Nanobody recognition of a Ciona FAS1 domain

The target is a FAS1 domain-containing protein from Ciona intestinalis.

Target sequence: MQRILDGDGDFTFFAPSNAAFERIPRHVRNRLFRKRQLLTRVIRFHLISGFSCSDKLQQRSYRHRTHLGGSVFTCPKKRGIFLGRKRKRLRAKVTESDIEASNGVIHAINNLLLPRKFKLLH

Starting nanobody, numbered sequentially along the chain: QVQLVESGGGSVQAGGSLRLSCAASGNTSPIYSMGWFRQGPGKEREGVASIFLLIGLAYYTDSVKGRFTISQDNAKNTIYLQMNSLKPEDTAMYFCAGVGGFEVRALNTGTMNYWGRGTQVTVSS

Predicted complex (target, then binder):
């Protein structure tokens, strides 16, 4: 746990807001908050290596490998930067960008990204 | 119930260092962020540093960036504040605080659910 952000590189965290958690089905939300290790793994799906400020993310679409494994996609659009697990299903939007943190940058997002096969996570 | 107990306060000369500790006990499972706040004489309580416990993500107020480091030891349910290059304006009562809900960036006094009693830090010129 302590070593997630203990590495050579910078990080980018797509931080879900409380509103993002309110938008998922209640049974999923209840499961996440009942199982702290499961929530930690889902949060790792929102964490990528490297310093990806909004200026970079606005230049083109990217596929990013996450700290849980698998990928998230970012896609610039006229109305902002959108994210999702699949290139064609960009269900989250950056609502506040370029929030400074130690060795990294944070972007607040308005929807939770659930990894593929979330039902199989323990 | 949750109890937060600070320790490590004291008096030092400017340029010195102190390390604060905050041990959390009781039912700490719903706490996802903890932080340090301070209140100087005649001033409002202000956020200093916070840590999002699930991934160790740290935030700092501008006046302490580069000088203070927040860290955690999850096995002991404890957070720390390493304070280096201390200045007289850092003199304050330092409080540990925790949020009983999901807050990643926890530097606002209004969102905190649990507070410690505080530990005094005094920095002389």
């Amino acid at each position: 746990m302590q070593r997630i952000l203990d590495g050579d590189g910078d990080f980018t965290f797509f931080a879900p807001s409380n509103a993002a958690f309110e938008r998922i089905p209640r049974h999923v939300r209840n499961r996440l908050f009942r199982k702290r290790q499961l929530l930690t793994r889902v949060i790792r799906f929102h964490l990528i290596s490297g310093f990806s400020c909004s200026d970079k993310l606005q230049q083109r679409s990217y596929r990013h490998r996450t700290h849980l494994g698998g990928s998230v996609f970012t896609c610039p659009k006229k109305r902002g930067i959108f994210l999702g697990r699949k290139r064609k299903r960009l269900r989250a939007k950056v609502t506040e960008s370029d929030i400074e943190a130690s060795n990294g940058v944070i972007h607040a997002i308005n929807n939770l990204l659930l990894p593929r096969k979330f039902k199989l996570l323990h | 119930q949750v109890q937060l107990v600070e320790s490590g306060g004291g008096s030092v000369q400017a340029g010195g260092s102190l390390r604060l500790s905050c041990a959390a006990s009781g039912n700490t499972s719903p706490i996802y962020s903890m932080g340090w706040f301070r209140q100087g004489p005649g001033k409002e309580r202000e956020g200093v540093a916070s840590i999002f416990l699930l991934i160790g993500l740290a935030y700092y107020t501008d006046s302490v960036k580069g000088r203070f480091t927040i860290s955690q030891d999850n096995a002991k349910n404890t957070i720390y504040l390493q304070m280096n290059s201390l200045k007289p304006e850092d003199t304050a009562m330092y409080f540990c605080a925790g949020v009983g809900g999901f807050e990643v960036r926890a530097l606002n006094t209004g969102t905190m659910n649990y507070w410690g009693r505080g530990t005094q830090v005094t920095v002389s010129s």

All structures and binding outcomes described here are computed, not measured.

The first candidate carries p.Ile31Met in CDR1, and its predicted binding is on par with that of the starting design, which remains the current lead. Both residues hydrogen-bond to target Arg36 through the backbone, an interaction that plausibly depends little on the side chain.

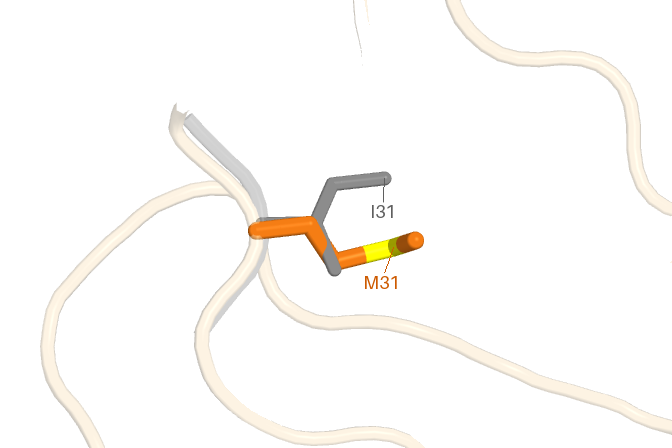
The p.Ile31Met site, with no target residue near enough to draw; close-ups show old side chains in gray, new ones in orange and target residues in blue. In every panel, a dashed line is a polar contact in that particular model; the text counts only contacts that most of the models share.

In CDR2, p.Ile55Asp likely makes the nanobody a far looser binder than the current lead. Isoleucine packs against target Phe13, on a strand, and Ile43, on a helix. With aspartate, no reliable binding pose emerges, probably because a carboxylate is costly to bury against these nonpolar groups.

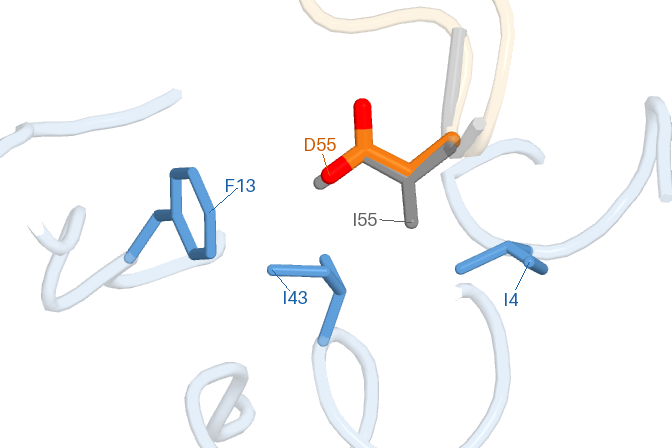
The p.Ile55Asp variant laid onto the earlier pose, beside target Ile4, Phe13 and Ile43.

With p.Ile55Ala at the same position, the modelled interaction is severely undermined. Alanine keeps no steady hold on the target, and neighboring binder Leu54 loses its packing against target Arg36. Being nonpolar is apparently not enough here: the side chain also needs the bulk to reach Phe13 and Ile43.

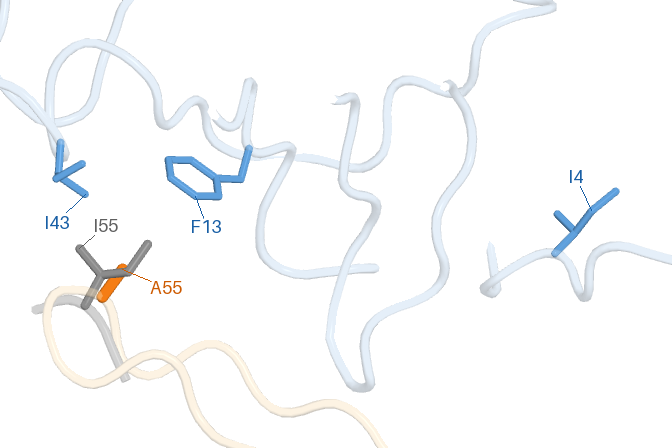
The p.Ile55Ala site with target Ile4, Phe13 and Ile43.

With p.Thr28Trp in place in CDR1, predicted binding stays level, and the starting design is retained. Threonine only grazes target Arg36, and the much larger tryptophan does no more. Binder Phe102 gains a contact with target Pro16, to no evident benefit.

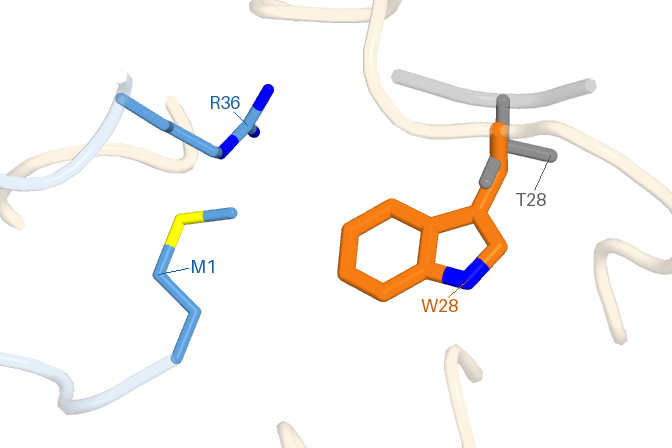
The p.Thr28Trp site with target Met1 and Arg36.

Following p.Tyr59Phe in CDR2, the target is expected to be bound better, and this candidate becomes the current lead. Tyrosine packs against target Ile106; phenylalanine keeps that contact and adds Ala101, although binder Arg105 leaves target Ile99. Removing the hydroxyl may let the ring settle against this nonpolar patch without burying a polar group.

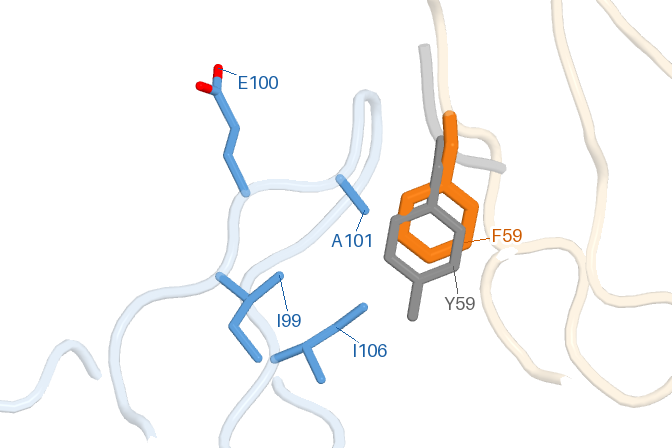
The p.Tyr59Phe site with target Ile99, Glu100, Ala101 and Ile106.

Computed binding after p.Leu57Phe, also in CDR2, is about the same, so the mutation is not kept. Leucine lies against target Phe11, Phe13 and Ile106, and the ring extends this to Leu5, Ala101 and Asn103. The site seems to accept a larger hydrophobic group without rewarding it.

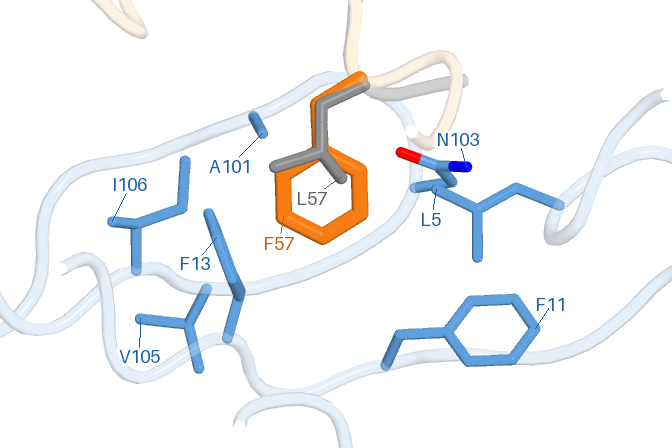
The p.Leu57Phe site with target Leu5, Phe11, Phe13, Ala101, Asn103 and Ile106.

The next candidate combines p.Ser29Asn + p.Phe52Trp + p.Ile55Ala, and its predicted binding is weaker than that of the current lead. The nanobody adopts a different pose. In CDR1, Asn29 trades the backbone hydrogen bond to target Arg36 for packing against it and a bond to the backbone of Arg34. In CDR2, Trp52 spreads from target Phe13 to Leu5 and Ile106, while Ala55 gives up Phe13, Ile43 and Leu47 for Leu5. The alanine is a suspect, given its effect alone, but the contributions cannot be separated.

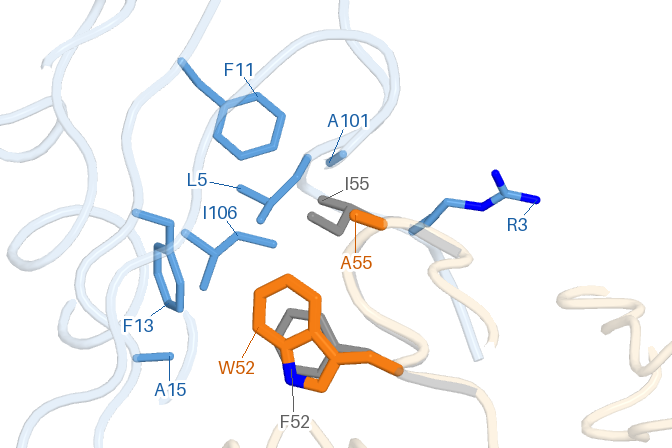
The p.Ile55Ala and p.Phe52Trp sites, with the old binder laid onto the new pose, near target Leu5, Phe11, Phe13 and Ile106.

Together, p.Gly56Thr + p.Ala58His + p.Phe59Lys in CDR2 likely make a much looser binder. Where glycine had no steady contact, Thr56 bonds through its backbone to target Asn103. His58 keeps the backbone pairing with target Ser102 and adds hydrogen bonds to Ser102 and Asn103. Lys59, however, abandons target Ala101 and Ile106 and merely brushes the surface, while binder Phe102 and Val104 lose target Phe33 and Phe13, respectively. The added polar contacts apparently cannot repay the lost packing, though no single mutation can be blamed.

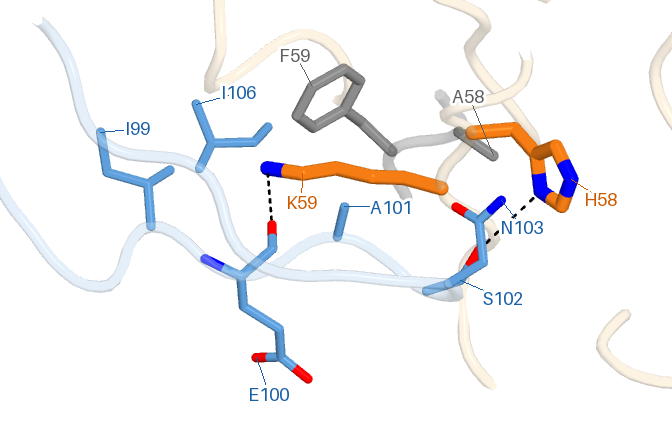
The p.Ala58His and p.Phe59Lys sites with target Ile99, Glu100, Ala101, Ser102, Asn103 and Ile106.

Owing to p.Leu57Arg, the modelled interaction is badly undermined. Arginine still touches target Phe11 and bonds to the backbone of Gly9, but it loses Phe13 and Ile106. The pose shifts, and binder Ser29, Ile31 and Tyr32 lose their hydrogen bonds to the target helix bearing Phe33 and Arg36. A site that tolerates phenylalanine seems poorly suited to a long, charged side chain.

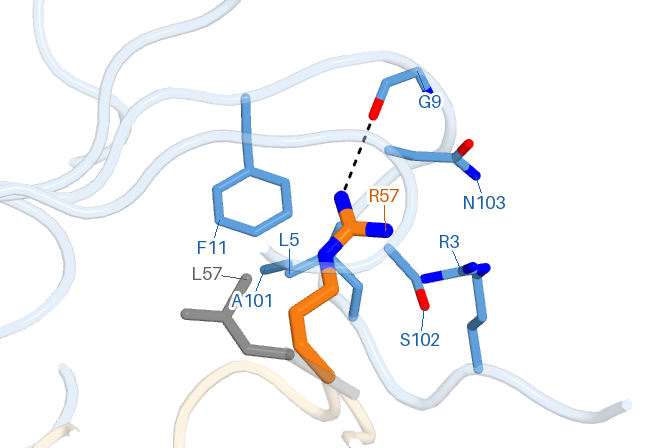
The p.Leu57Arg site with target Arg3, Leu5, Gly9, Phe11 and Asn103.

With p.Ile31Val + p.Leu54Met + p.Leu57Met in place, predicted binding falls. Val31 preserves the backbone bond to target Arg36. Met54 retains target Leu39 but exchanges Arg36 for Thr40 and Ile43, while binder Ile55 loses Ile43. Met57 adds target Leu5 and Ala101 to the contacts leucine made. Competition for Ile43, or the cost of ordering flexible methionines, could be responsible, but neither is tested in isolation.

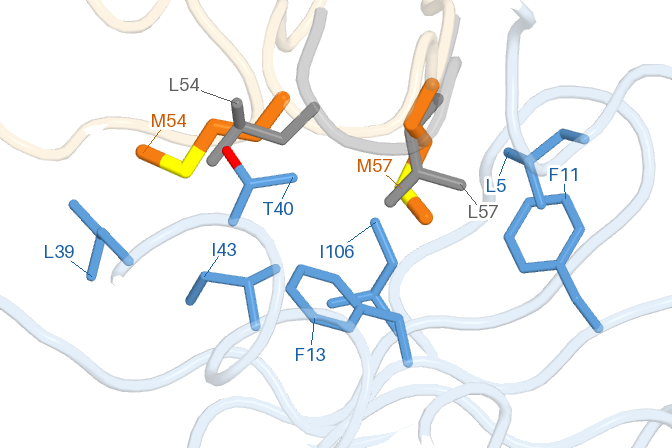
The p.Leu57Met and p.Leu54Met sites with target Leu5, Phe11, Phe13, Leu39, Thr40, Ile43 and Ile106.

Following p.Phe52Met, the target is expected to be bound far worse than by the current lead. Methionine packs against target Phe13 as phenylalanine does, so the local contact does not explain the result. Farther away, CDR1 loses its hydrogen bonds to target Phe33 and Arg36, and a new salt bridge from binder Arg105 to target Glu96 fails to compensate. The rigid ring may help hold the binding loops in register.

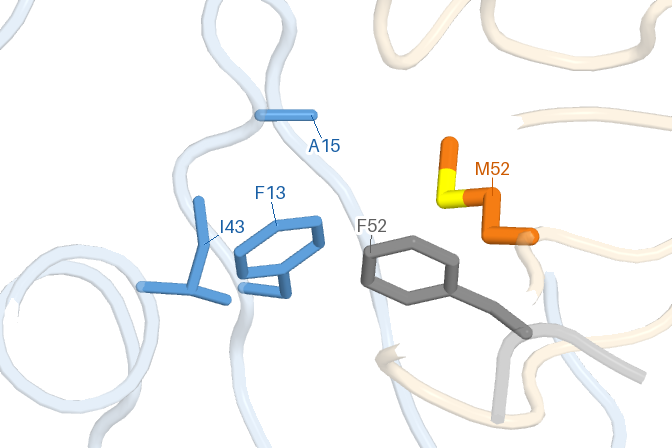
The p.Phe52Met site with target Phe13, Ala15 and Ile43.

Computed binding after p.Phe52Tyr + p.Leu54Phe + p.Ile55Tyr is much weaker. Tyr52 leaves target Phe13 and scarcely reaches Ile106. Phe54 keeps target Arg36 but swaps Leu39 for Ile43, and Tyr55 holds Ile43 while losing Phe13 and Leu47. CDR1 also loosens its grip on the helix. The added bulk and hydroxyls may collectively fit poorly around Phe13.

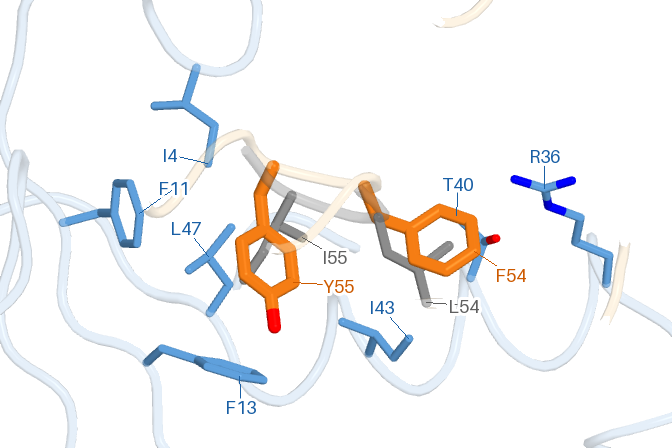
The p.Ile55Tyr and p.Leu54Phe sites with target Phe13, Arg36, Thr40, Ile43 and Leu47.

For p.Gly56Glu + p.Phe102Tyr + p.Glu103Leu, spanning CDR2 and CDR3, predicted binding is far weaker than that of the current lead. Glu56 only skims target Gln2. Tyr102 keeps target Phe21 and Phe33 and gains Arg29, but loses Leu39 and Ile43. Leu103 packs against target Ser17, and both new CDR3 residues make backbone bonds to Asn18, which Glu103 hardly touched. Framework Asp62 also comes near the like-charged target Glu100. A hydroxyl that draws the ring away from nonpolar partners is one possible cause among several.

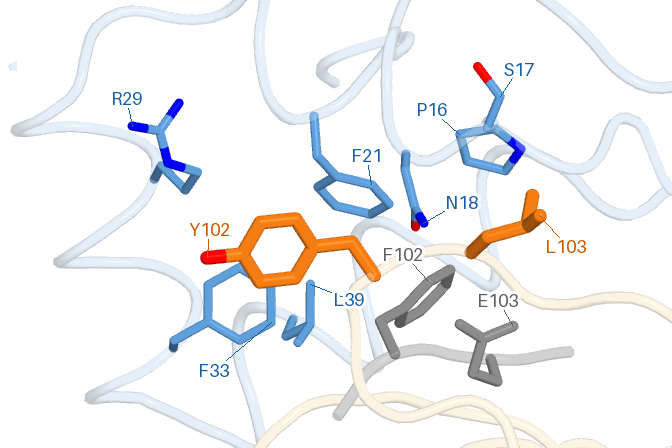
The p.Phe102Tyr and p.Glu103Leu sites with target Ser17, Asn18, Phe21, Arg29, Phe33 and Leu39.

The mutation p.Ala58Ile likely makes a tighter binder, and it joins Phe59 in the current lead. The backbone pairing with target Ser102 persists, now supplemented by backbone hydrogen bonds to Ser102 and Asn103. No new side-chain packing appears, so the branched residue may act by favoring an extended backbone alongside this target loop. His58 made similar bonds in a candidate that fared poorly, so they do not guarantee a gain.

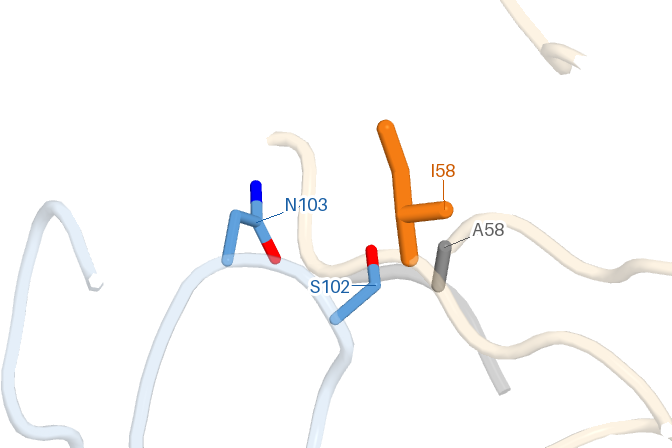
The p.Ala58Ile site with target Ser102 and Asn103.

With p.Ser29Asn + p.Gly56Ile + p.Leu57Val, the modelled interaction is reinforced, and all three mutations are carried forward. Asn29 and Ile56 maintain the current lead's backbone bonds to target Arg36 and Asn103, respectively. Val57 retains target Phe11 and Ile106 but releases Phe13, while binder Phe59 gains target Glu100 and binder Phe102 gains Pro16. A run of branched residues may stiffen CDR2 in its bound shape, although the credit belongs to the set as a whole.

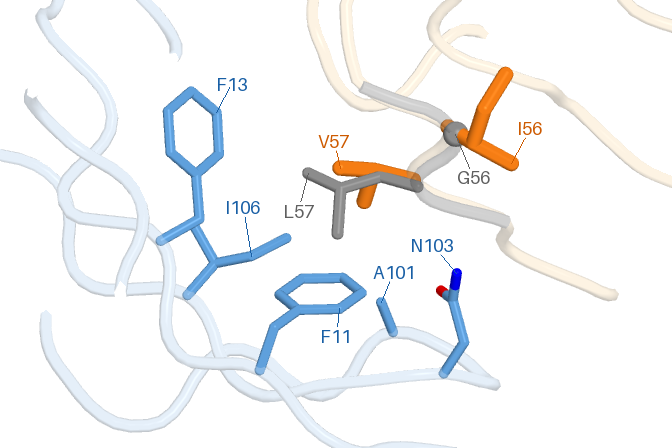
The p.Leu57Val and p.Gly56Ile sites with target Phe11, Phe13, Ala101, Asn103 and Ile106.

The best design overall thus carries p.Ser29Asn + p.Gly56Ile + p.Leu57Val + p.Ala58Ile + p.Tyr59Phe. Its interface is modelled with confidence, and it is predicted to bind far better than the starting nanobody.

Final sequence: QVQLVESGGGSVQAGGSLRLSCAASGNTNPIYSMGWFRQGPGKEREGVASIFLLIIVIFYTDSVKGRFTISQDNAKNTIYLQMNSLKPEDTAMYFCAGVGGFEVRALNTGTMNYWGRGTQVTVSS

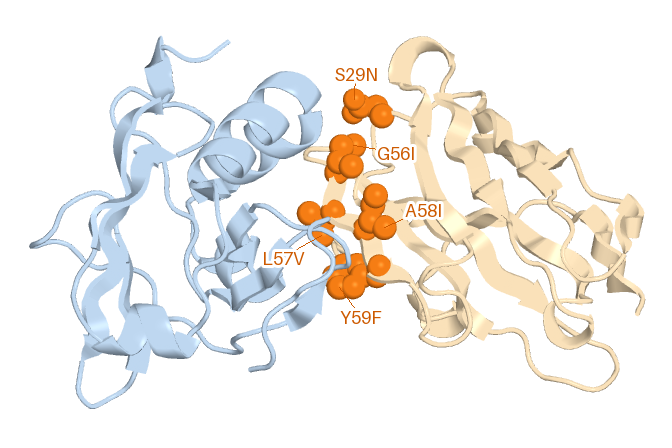
The final complex, with the target in pale blue, the binder in pale orange and side chains that differ from the start as orange spheres.

The predictions favor a well-fitted hydrophobic surface supported by backbone hydrogen bonds. At its center, they favor binder Phe52 against target Phe13 and binder Ile55 against target Phe13, Ile43 and Leu47. Binder position 57 suits a nonpolar residue over target Phe11 and Ile106, and position 59 prefers phenylalanine to tyrosine beside target Ala101 and Ile106. Isoleucine is favored at 58, where the backbone follows target Ser102 and Asn103, and the best design extends that branched stretch with Ile56 and Val57. Against the target's helices, it retains Leu54, Tyr32, Phe102 and the CDR1 backbone bonds to target Arg36, while binder positions 28 and 31 appear tolerant.

The same predictions argue against charge at binder positions 55 and 57, against shrinking Ile55, and against replacing the Phe52 ring with a flexible chain. Less certainly, because these changes come only in combinations, they disfavor lysine at 59 and tyrosine at 52, 55 or 102. Extra contacts alone are a poor guide: the favored designs preserve the nonpolar core and the hold of CDR1 on the target helix.